# Designing a minibinder against a MarR-type helix-turn-helix protein

The target is an HTH marR-type domain-containing protein from Streptomycetaceae.

Target sequence: MATPDHPPAAPAAPAESPRAEERIAADLAAVVSLLMRRMRAASSQGALTPSQRAVVGRLYTEGPTTTAALARAELVRPQSMRMILSALEEQALVERAPHPTDGRQVVFSVTEWGRQAIASVRQAKQSWLLDAIDTRLDAAERRTLAEATELLKRLVQE

Starting binder: SDEKLREIYERAKRAYEEFFGGPFTEQGEKEIQALLELVKKRNMTPDEAIKEFVNTLSSLSGL

Folding the sequences together gives this model.
Amino acid sequence: MATPDHPPAAPAAPAESPRAEERIAADLAAVVSLLMRRMRAASSQGALTPSQRAVVGRLYTEGPTTTAALARAELVRPQSMRMILSALEEQALVERAPHPTDGRQVVFSVTEWGRQAIASVRQAKQSWLLDAIDTRLDAAERRTLAEATELLKRLVQE
Amino acid sequence: SDEKLREIYERAKRAYEEFFGGPFTEQGEKEIQALLELVKKRNMTPDEAIKEFVNTLSSLSGL
Repeated sequence: MATPDHPPAAPAAPAESPRAEERIAADLAAVVSLLMRRMRAASSQGALTPSQRAVVGRLYTEGPTTTAALARAELVRPQSMRMILSALEEQALVERAPHPTDGRQVVFSVTEWGRQAIASVRQAKQSWLLDAIDTRLDAAERRTLAEATELLKRLVQE
Repeated sequence: SDEKLREIYERAKRAYEEFFGGPFTEQGEKEIQALLELVKKRNMTPDEAIKEFVNTLSSLSGL
């Protein structure tokens, strides 16, 4: 006597993990895009080329550096780096000085004008975000956000 | 001159507020003082100084 009236076709359970990870990636990409738009300083609309911006940003972050070291760091030929630095000098963003221990070399650094202009742009980019954190999140949520920020750093590091 | 520098200061302050869409800040003051030193060093006219001010901020906005 057959007890089941029809065979149970066990449906293949969908893989739980892949769908969740895909949703996280899509949501994160969308939120990051929206966040960048809201920060106002995300738009890059100036005369500087991407290479010129990278070099001035590196000098701002890491301090005075020689042409040779910059060329190595940016993976370009020394002649290309000299052209980049010349353009930045013409715009008053960087300046040269004698190398402190080898008078035949020069170092480049961000000018006081360049430093203050960069600081202004960075402050404006952060202003909205700080206000949003202060007004929209409680202390526990701020801690969660800090932890999420560490995860995001791991995602973009090598 | 003092008159030229005063004109540049006032115009730069307005340009700062227009560019960032918000109130003038202590950082804005530091930036304008740096602009005034650049103006002296390069003997810039008010129009040149304001053009350089706005162009530089635009150029650096991606940093």

Every structure and binding outcome here is computed, not measured.

## The binder's helices and tail

Trial 1 is Phe20→Ser/Leu57→Lys/Ser61→Arg/Leu63→Gln. Binder Phe20 covers target Ser120, Val121 and Ala124, Leu57 meets target Ala117, Ser61 grazes the surface, and Leu63 lies against target Arg53 and Ile118. The predicted verdict is a severely impaired binder, with no reliable placement. Losing three hydrophobic side chains together is the likely cause.

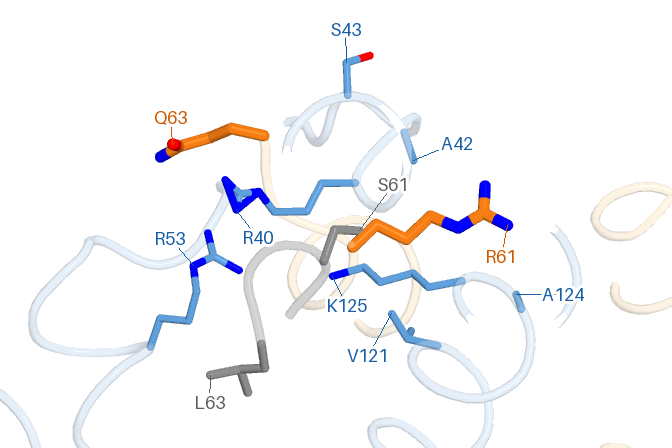
Ser61→Arg and Leu63→Gln near target Arg53, Val121 and Lys125, with old side chains gray, new ones orange and target residues blue. These views use one predicted model apiece and draw its polar contacts as dashes; only those that persist from model to model count as bonds in the text.

Trial 2, Phe20→Trp/Leu38→Ile, changes that same helix 1 ring and a helix 2 leucine touching target Ala92 and Trp113. Carrying these mutations, the binder is predicted to bind worse than the current lead, still the starting design. Its position is uncertain. Both replacements are hydrophobic, so shape may be the problem.

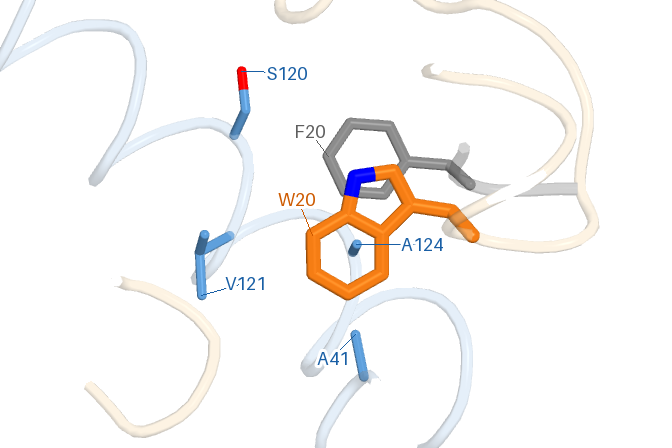
Phe20→Trp beside target Ser120, Val121 and Ala124.

## Around target Trp113

Trial 3 is Glu31→Asn/Leu35→Ala/Leu57→Asn/Leu63→Glu. Binder Glu31 hydrogen-bonds to target Ser120 and touches Trp113, Gln116 and Ala117, while the leucines meet target Trp113, Ala117 and Ile118, respectively. In the model, this variant performs far worse than the current lead and finds no dependable binding mode, probably because so much nonpolar surface is gone.

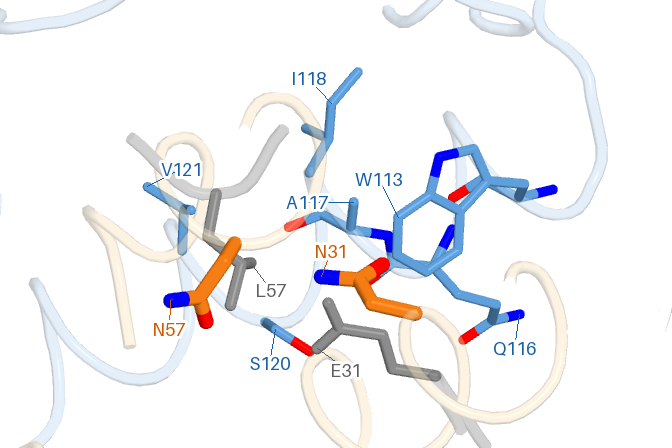
Glu31→Asn and Leu57→Asn near target Trp113, Ala117 and Ser120, overlaid on the earlier design's pose.

Trial 4 is Ala34→Lys/Thr56→Lys. Binder Ala34 sits against target Glu112, Trp113 and Gln116, and Thr56, on helix 3, hydrogen-bonds to that tryptophan. Computationally, this looks like a much worse binder than the current lead, and it cannot be placed with confidence. Long, charged side chains may not fit beside the indole ring.

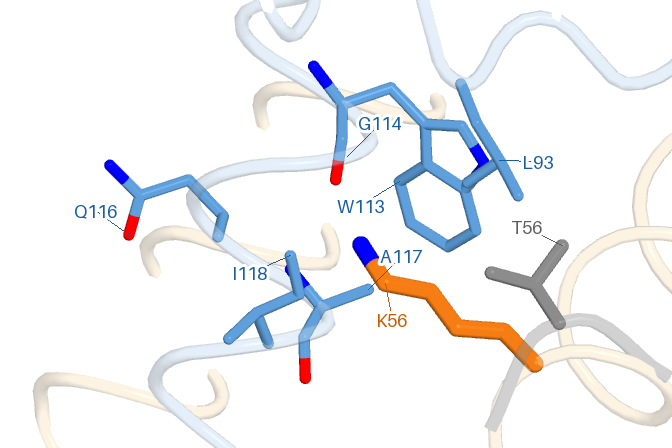
Thr56→Lys near target Leu93 and Trp113, overlaid on the earlier design's pose.

Trial 5, Glu31→Ala/Leu35→Phe, replaces the glutamate bonded to target Ser120 and a leucine resting on target Trp113. The predicted verdict is an improved binder, which becomes the current lead. Phe35 keeps the tryptophan contact, and Ala31 touches only target Gln116. Binder Tyr16 now hydrogen-bonds to Ser120 and binder Lys30 reaches Gln116, though binder Ser59 loses a hydrogen bond. Alanine plausibly makes room while phenylalanine offers the indole a broader face, but their contributions cannot be separated.

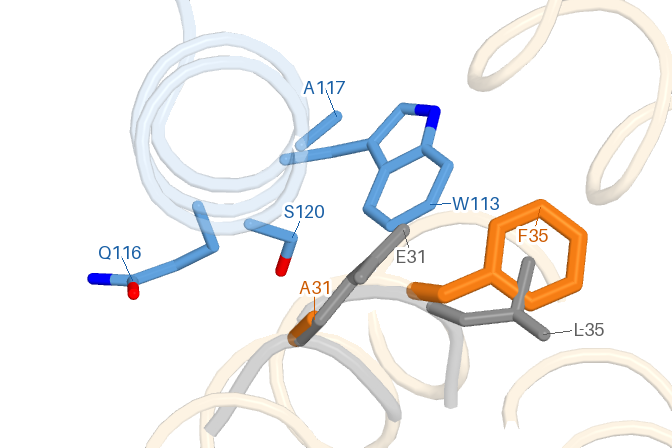
Glu31→Ala and Leu35→Phe with target Trp113, Gln116 and Ser120.

## Along the target helix from Glu112 to Lys125

Trial 6 is Phe20→Asp/Arg42→Pro. Binder Phe20 covers the patch around target Val121, and Arg42 hydrogen-bonds to the backbone of target Glu89 and Glu90. With these mutations, predicted binding falls far below the current lead's. Asp20 only brushes target Ala124, although binder Phe19 moves onto the patch, and Pro42 makes no lasting contact. Carboxylate probably suits this nonpolar surface poorly, and proline may disturb helix 2.

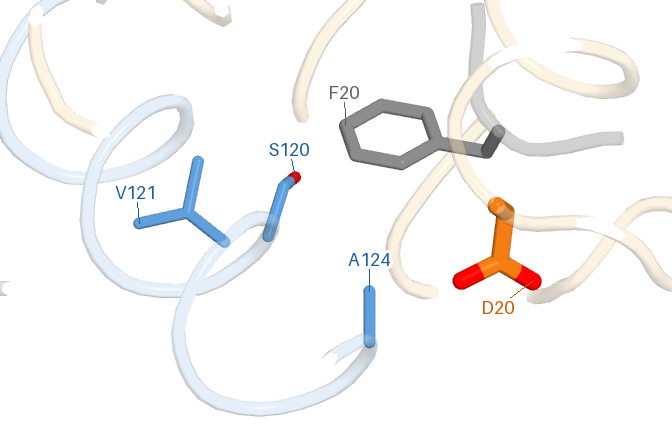
Phe20→Asp beside target Ser120, Val121 and Ala124.

Trial 7 is Ala31→Val/Phe35→Leu/Phe53→Tyr/Ser61→Val. Binder Ala31 touches target Gln116, both phenylalanines meet target Trp113, and Ser61 is peripheral. The variant is expected to perform worse than the current lead. Val31 touches more of the target helix, Leu35 and Tyr53 stay on the tryptophan, and the Val61 backbone bonds to target Arg53. Yet binder Tyr16 and Lys30 lose their contacts, perhaps displaced by the bulk at position 31.

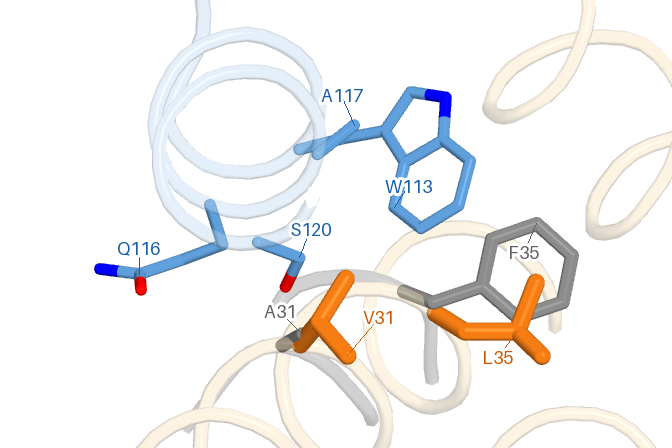
Ala31→Val and Phe35→Leu with target Trp113, Gln116 and Ala117.

Trial 8 is Ala15→Arg/Leu63→Ile. Binder Ala15 has no stable partner, while Leu63 touches target Arg53 and Ile118 and bonds through its backbone to Lys125. In the prediction, this looks like neither a better nor a worse binder, and the current lead stays. Arg15 remains unengaged and Ile63 preserves the leucine's contacts, which probably explains the tie, although binder Lys30 leaves target Gln116.

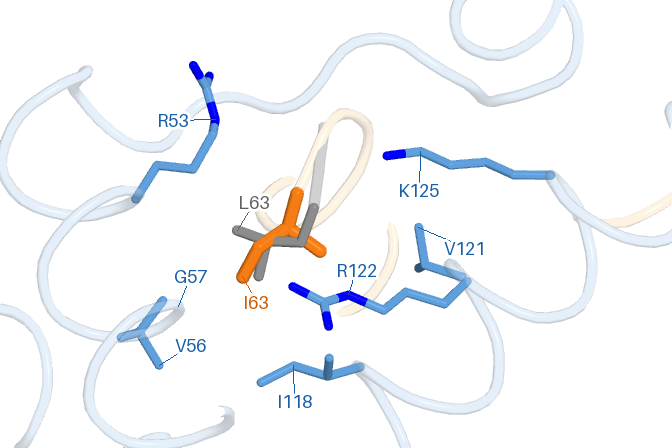
Leu63→Ile among target Arg53, Ile118 and Lys125.

Trial 9 is Phe20→Tyr/Ala31→Leu/Ala34→Ser/Ser58→Ile. Binder Phe20 lies over target Val121, both alanines touch target Gln116, and Ser58 skims target Ser44 and Gly46. The computed verdict is a greatly impaired binder. Tyr20 adds hydrogen bonds to target Ser120 and Val121, Leu31 spreads along that helix, and Ile58 meets Ser44. However, binder Tyr16 leaves Ser120, Ser34 leaves target Trp113, and binder Gln27 loses its bond to the Gln116 backbone. The larger side chains may be forcing out better interactions.

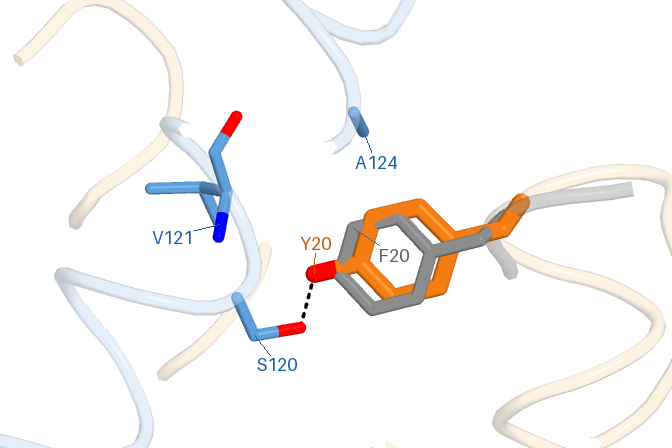
Phe20→Tyr beside target Ser120, Val121 and Ala124.

Trial 10 is Gln27→Asn/Phe35→Asn. Binder Gln27 hydrogen-bonds to target Gln116 and Ser120, and Phe35 rests on target Trp113. Carrying both asparagines, the binder is modelled as binding far worse than the current lead. Asn27 engages only target Gln123, apparently too short for the glutamine's network. Asn35 still meets the tryptophan but offers little hydrophobic surface.

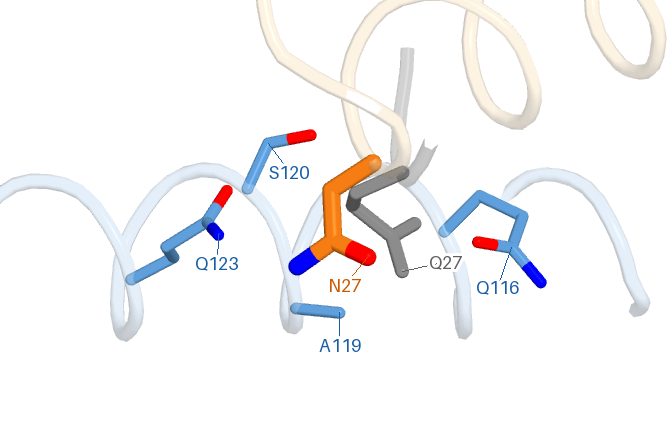
Gln27→Asn with target Gln116, Ser120 and Gln123.

Trial 11, Ala31→Val/Phe53→Leu, changes binder residues touching target Gln116 and Trp113, respectively. Predicted performance is worse than the current lead's. Both replacements keep those partners, while binder Gln27 slips off target Ala119 and binder Ser59 regains a hydrogen bond. These small shifts do not clearly explain the decline.

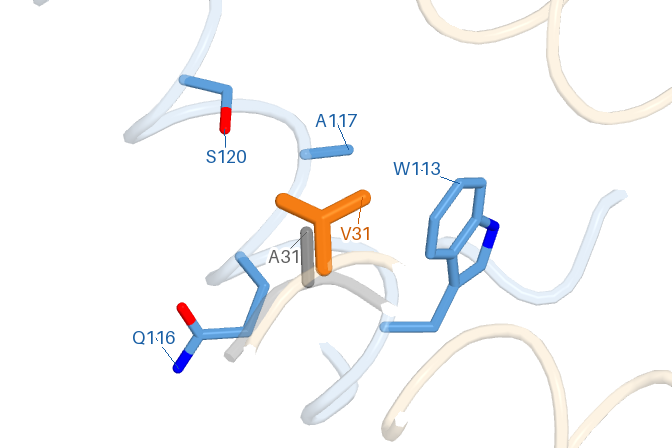
Ala31→Val near target Trp113 and Gln116.

## The interface rim and the binder's tail

Trial 12 is Tyr16→Ile/Ala34→Ser/Phe35→Val/Leu63→Met. Binder Tyr16 bonds to target Ser120, Ala34 and Phe35 flank target Trp113, and Leu63 meets target Arg53 and Ile118. The modelled variant looks like a far worse binder than the current lead. Ile16 disengages, while the others keep their partners and Met63 adds target Val56. Losing the tyrosine's hydrogen bond and the ring at position 35 probably outweighs that addition.

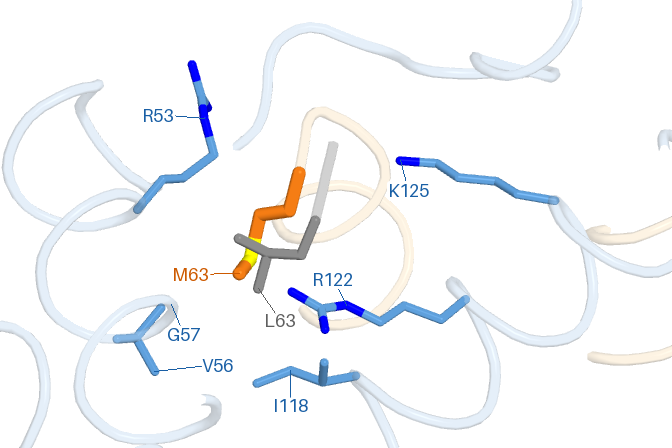
Leu63→Met among target Arg53, Val56 and Ile118.

Trial 13 is Ala15→Arg/Lys41→Arg/Glu52→Thr/Leu63→Ile. Binder Ala15 and Lys41 have no steady partners, Glu52 grazes target Gln91, and Leu63 touches target Arg53 and Ile118. The predicted verdict is an improved binder, and all four mutations pass into the current lead. Arg41 forms a salt bridge with target Glu95, and binder Thr56 gains contact with target Leu93 and hydrogen bonds to Trp113 and the Gln91 backbone. Thr52 stays marginal, Ile63 leaves Ile118, and binder Leu38 and Arg42 each lose a contact. Since the mutations at 15 and 63 were neutral together in trial 8, Arg41, Thr52 or both probably supply the gain.

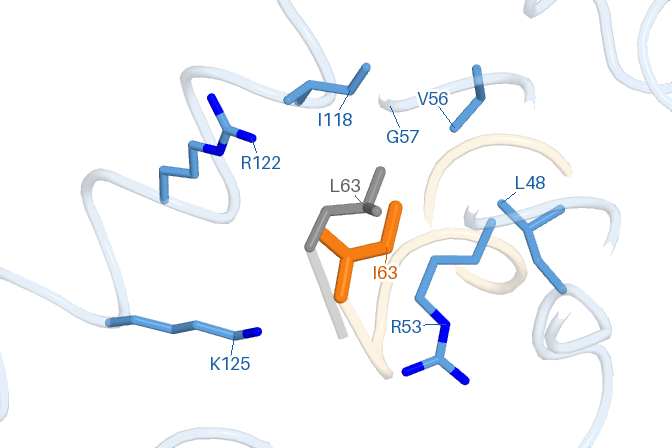
Leu63→Ile near target Arg53, Ile118 and Lys125.

## The hydrophobic face around target Ala117 and Val121

Trial 14 is Phe20→Met/Gln27→Ser/Lys30→Val/Leu60→Ile. Binder Phe20 covers target Ser120, Val121 and Ala124, Gln27 and Lys30 engage target Gln116, and Leu60 sits among target Leu93, Ala117 and Ile118. With these mutations, the binder is expected to bind worse than the current lead. Val30 keeps its partner and Ile60 adds Val121, but Met20 misses Ala124 and Ser27 bonds only to target Gln123. Reduced reach at positions 20 and 27 is a plausible cause.

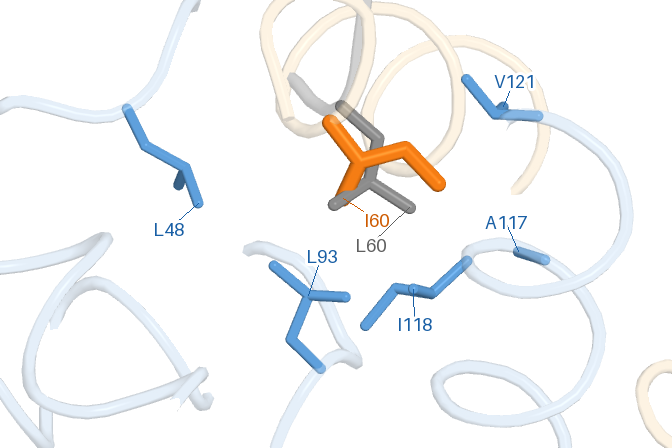
Leu60→Ile among target Leu93, Ala117, Ile118 and Val121.

Trial 15 is Tyr16→Ile/Phe20→Glu/Ala31→Phe/Phe35→Leu. Binder Tyr16 and Phe20 share target Ser120, Ala31 touches target Gln116, and Phe35 meets target Trp113. In the model, the variant performs far worse than the current lead. Ile16 and Glu20 largely let go, and binder Arg41 loses its salt bridge. Phe31 contacts a broad stretch of the target helix and Leu35 stays on the tryptophan, but this apparently cannot replace the helix 1 rings.

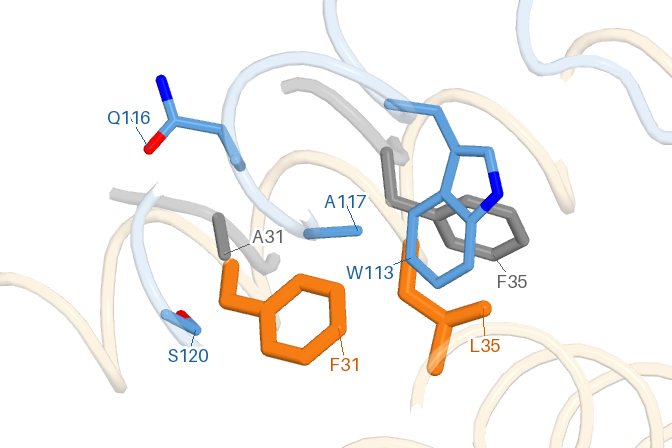
Ala31→Phe and Phe35→Leu with target Trp113, Gln116, Ala117 and Ser120.

Trial 16 is Leu38→Lys/Phe53→Tyr/Leu57→Arg/Leu60→Ala. The first three binder residues surround target Trp113, and Leu60 nestles against target Leu93, Ala117 and Ile118. Computationally, this looks like a much worse binder than the current lead, with no trustworthy complex. Two new charges and a truncated leucine probably dismantle the hydrophobic center.

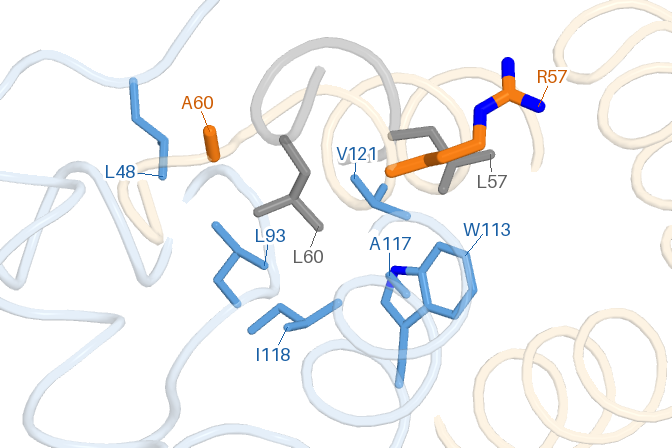
Leu60→Ala and Leu57→Arg near target Leu93, Trp113 and Ile118, overlaid on the earlier design's pose.

Trial 17 is Phe20→Trp/Ser61→Tyr. Binder Phe20 occupies the patch at target Val121, and Ser61 brushes target Arg40 and Ser43. The predicted verdict is an impaired binder. Trp20 keeps the patch, both new rings reach Arg40, and binder Leu60 gains Val121. The added contacts leave the decline unexplained, though tryptophan at 20 also featured in trial 2.

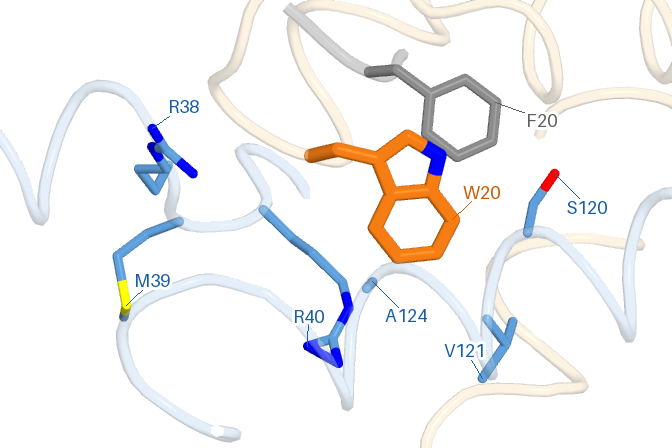
Phe20→Trp with target Arg40, Ser120, Val121 and Ala124.

Trial 18, Phe35→Asp/Phe53→Met, replaces two binder rings lying against target Trp113. Carrying these mutations, the binder is predicted to bind far worse than the current lead, and its placement is unresolved. A carboxylate beside the indole, with both rings gone, is a likely reason.

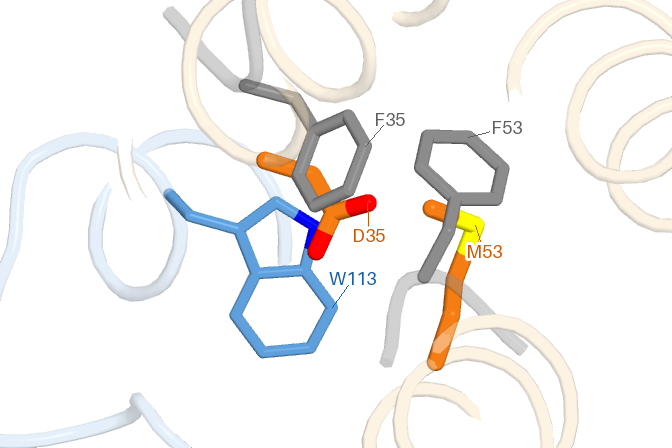
Phe35→Asp and Phe53→Met around target Trp113.

## What the target wants

The best design comes from trial 13 and carries Ala15→Arg/Glu31→Ala/Leu35→Phe/Lys41→Arg/Glu52→Thr/Leu63→Ile. It is predicted to bind far better than the starting design, through a confidently modelled interface.

Final binder: SDEKLREIYERAKRRYEEFFGGPFTEQGEKAIQAFLELVKRRNMTPDEAIKTFVNTLSSLSGI

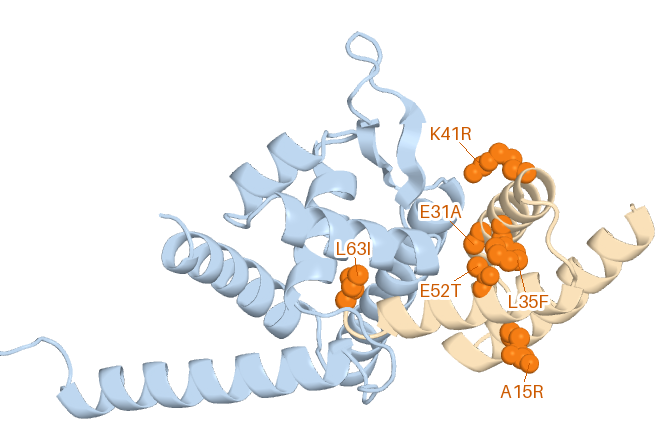
The final complex, with the target pale blue, the binder pale orange and side chains that differ from the start as orange spheres.

Because mutations came in groups, preferences at single positions are inferences. The predictions favor a hydrophobic collar around target Trp113, made of binder Phe35, Leu38, Phe53 and Leu57, with Thr56 supplying a hydrogen bond. Binder Leu60 extends this surface to target Leu93, Ala117 and Ile118, and Phe20 covers target Val121 and Ala124.

They also favor alanine at binder positions 31 and 34, close against the target helix, and polar groups with enough reach: Tyr16 to target Ser120, Gln27 to target Gln116 and Ser120, and Arg41 to target Glu95. The binder's tail accepts leucine or isoleucine at 63.

The predictions argue against charges in the collar, replacing Phe20, shortening Gln27 and enlarging Ala31, even when a bulkier side chain touches more of the target.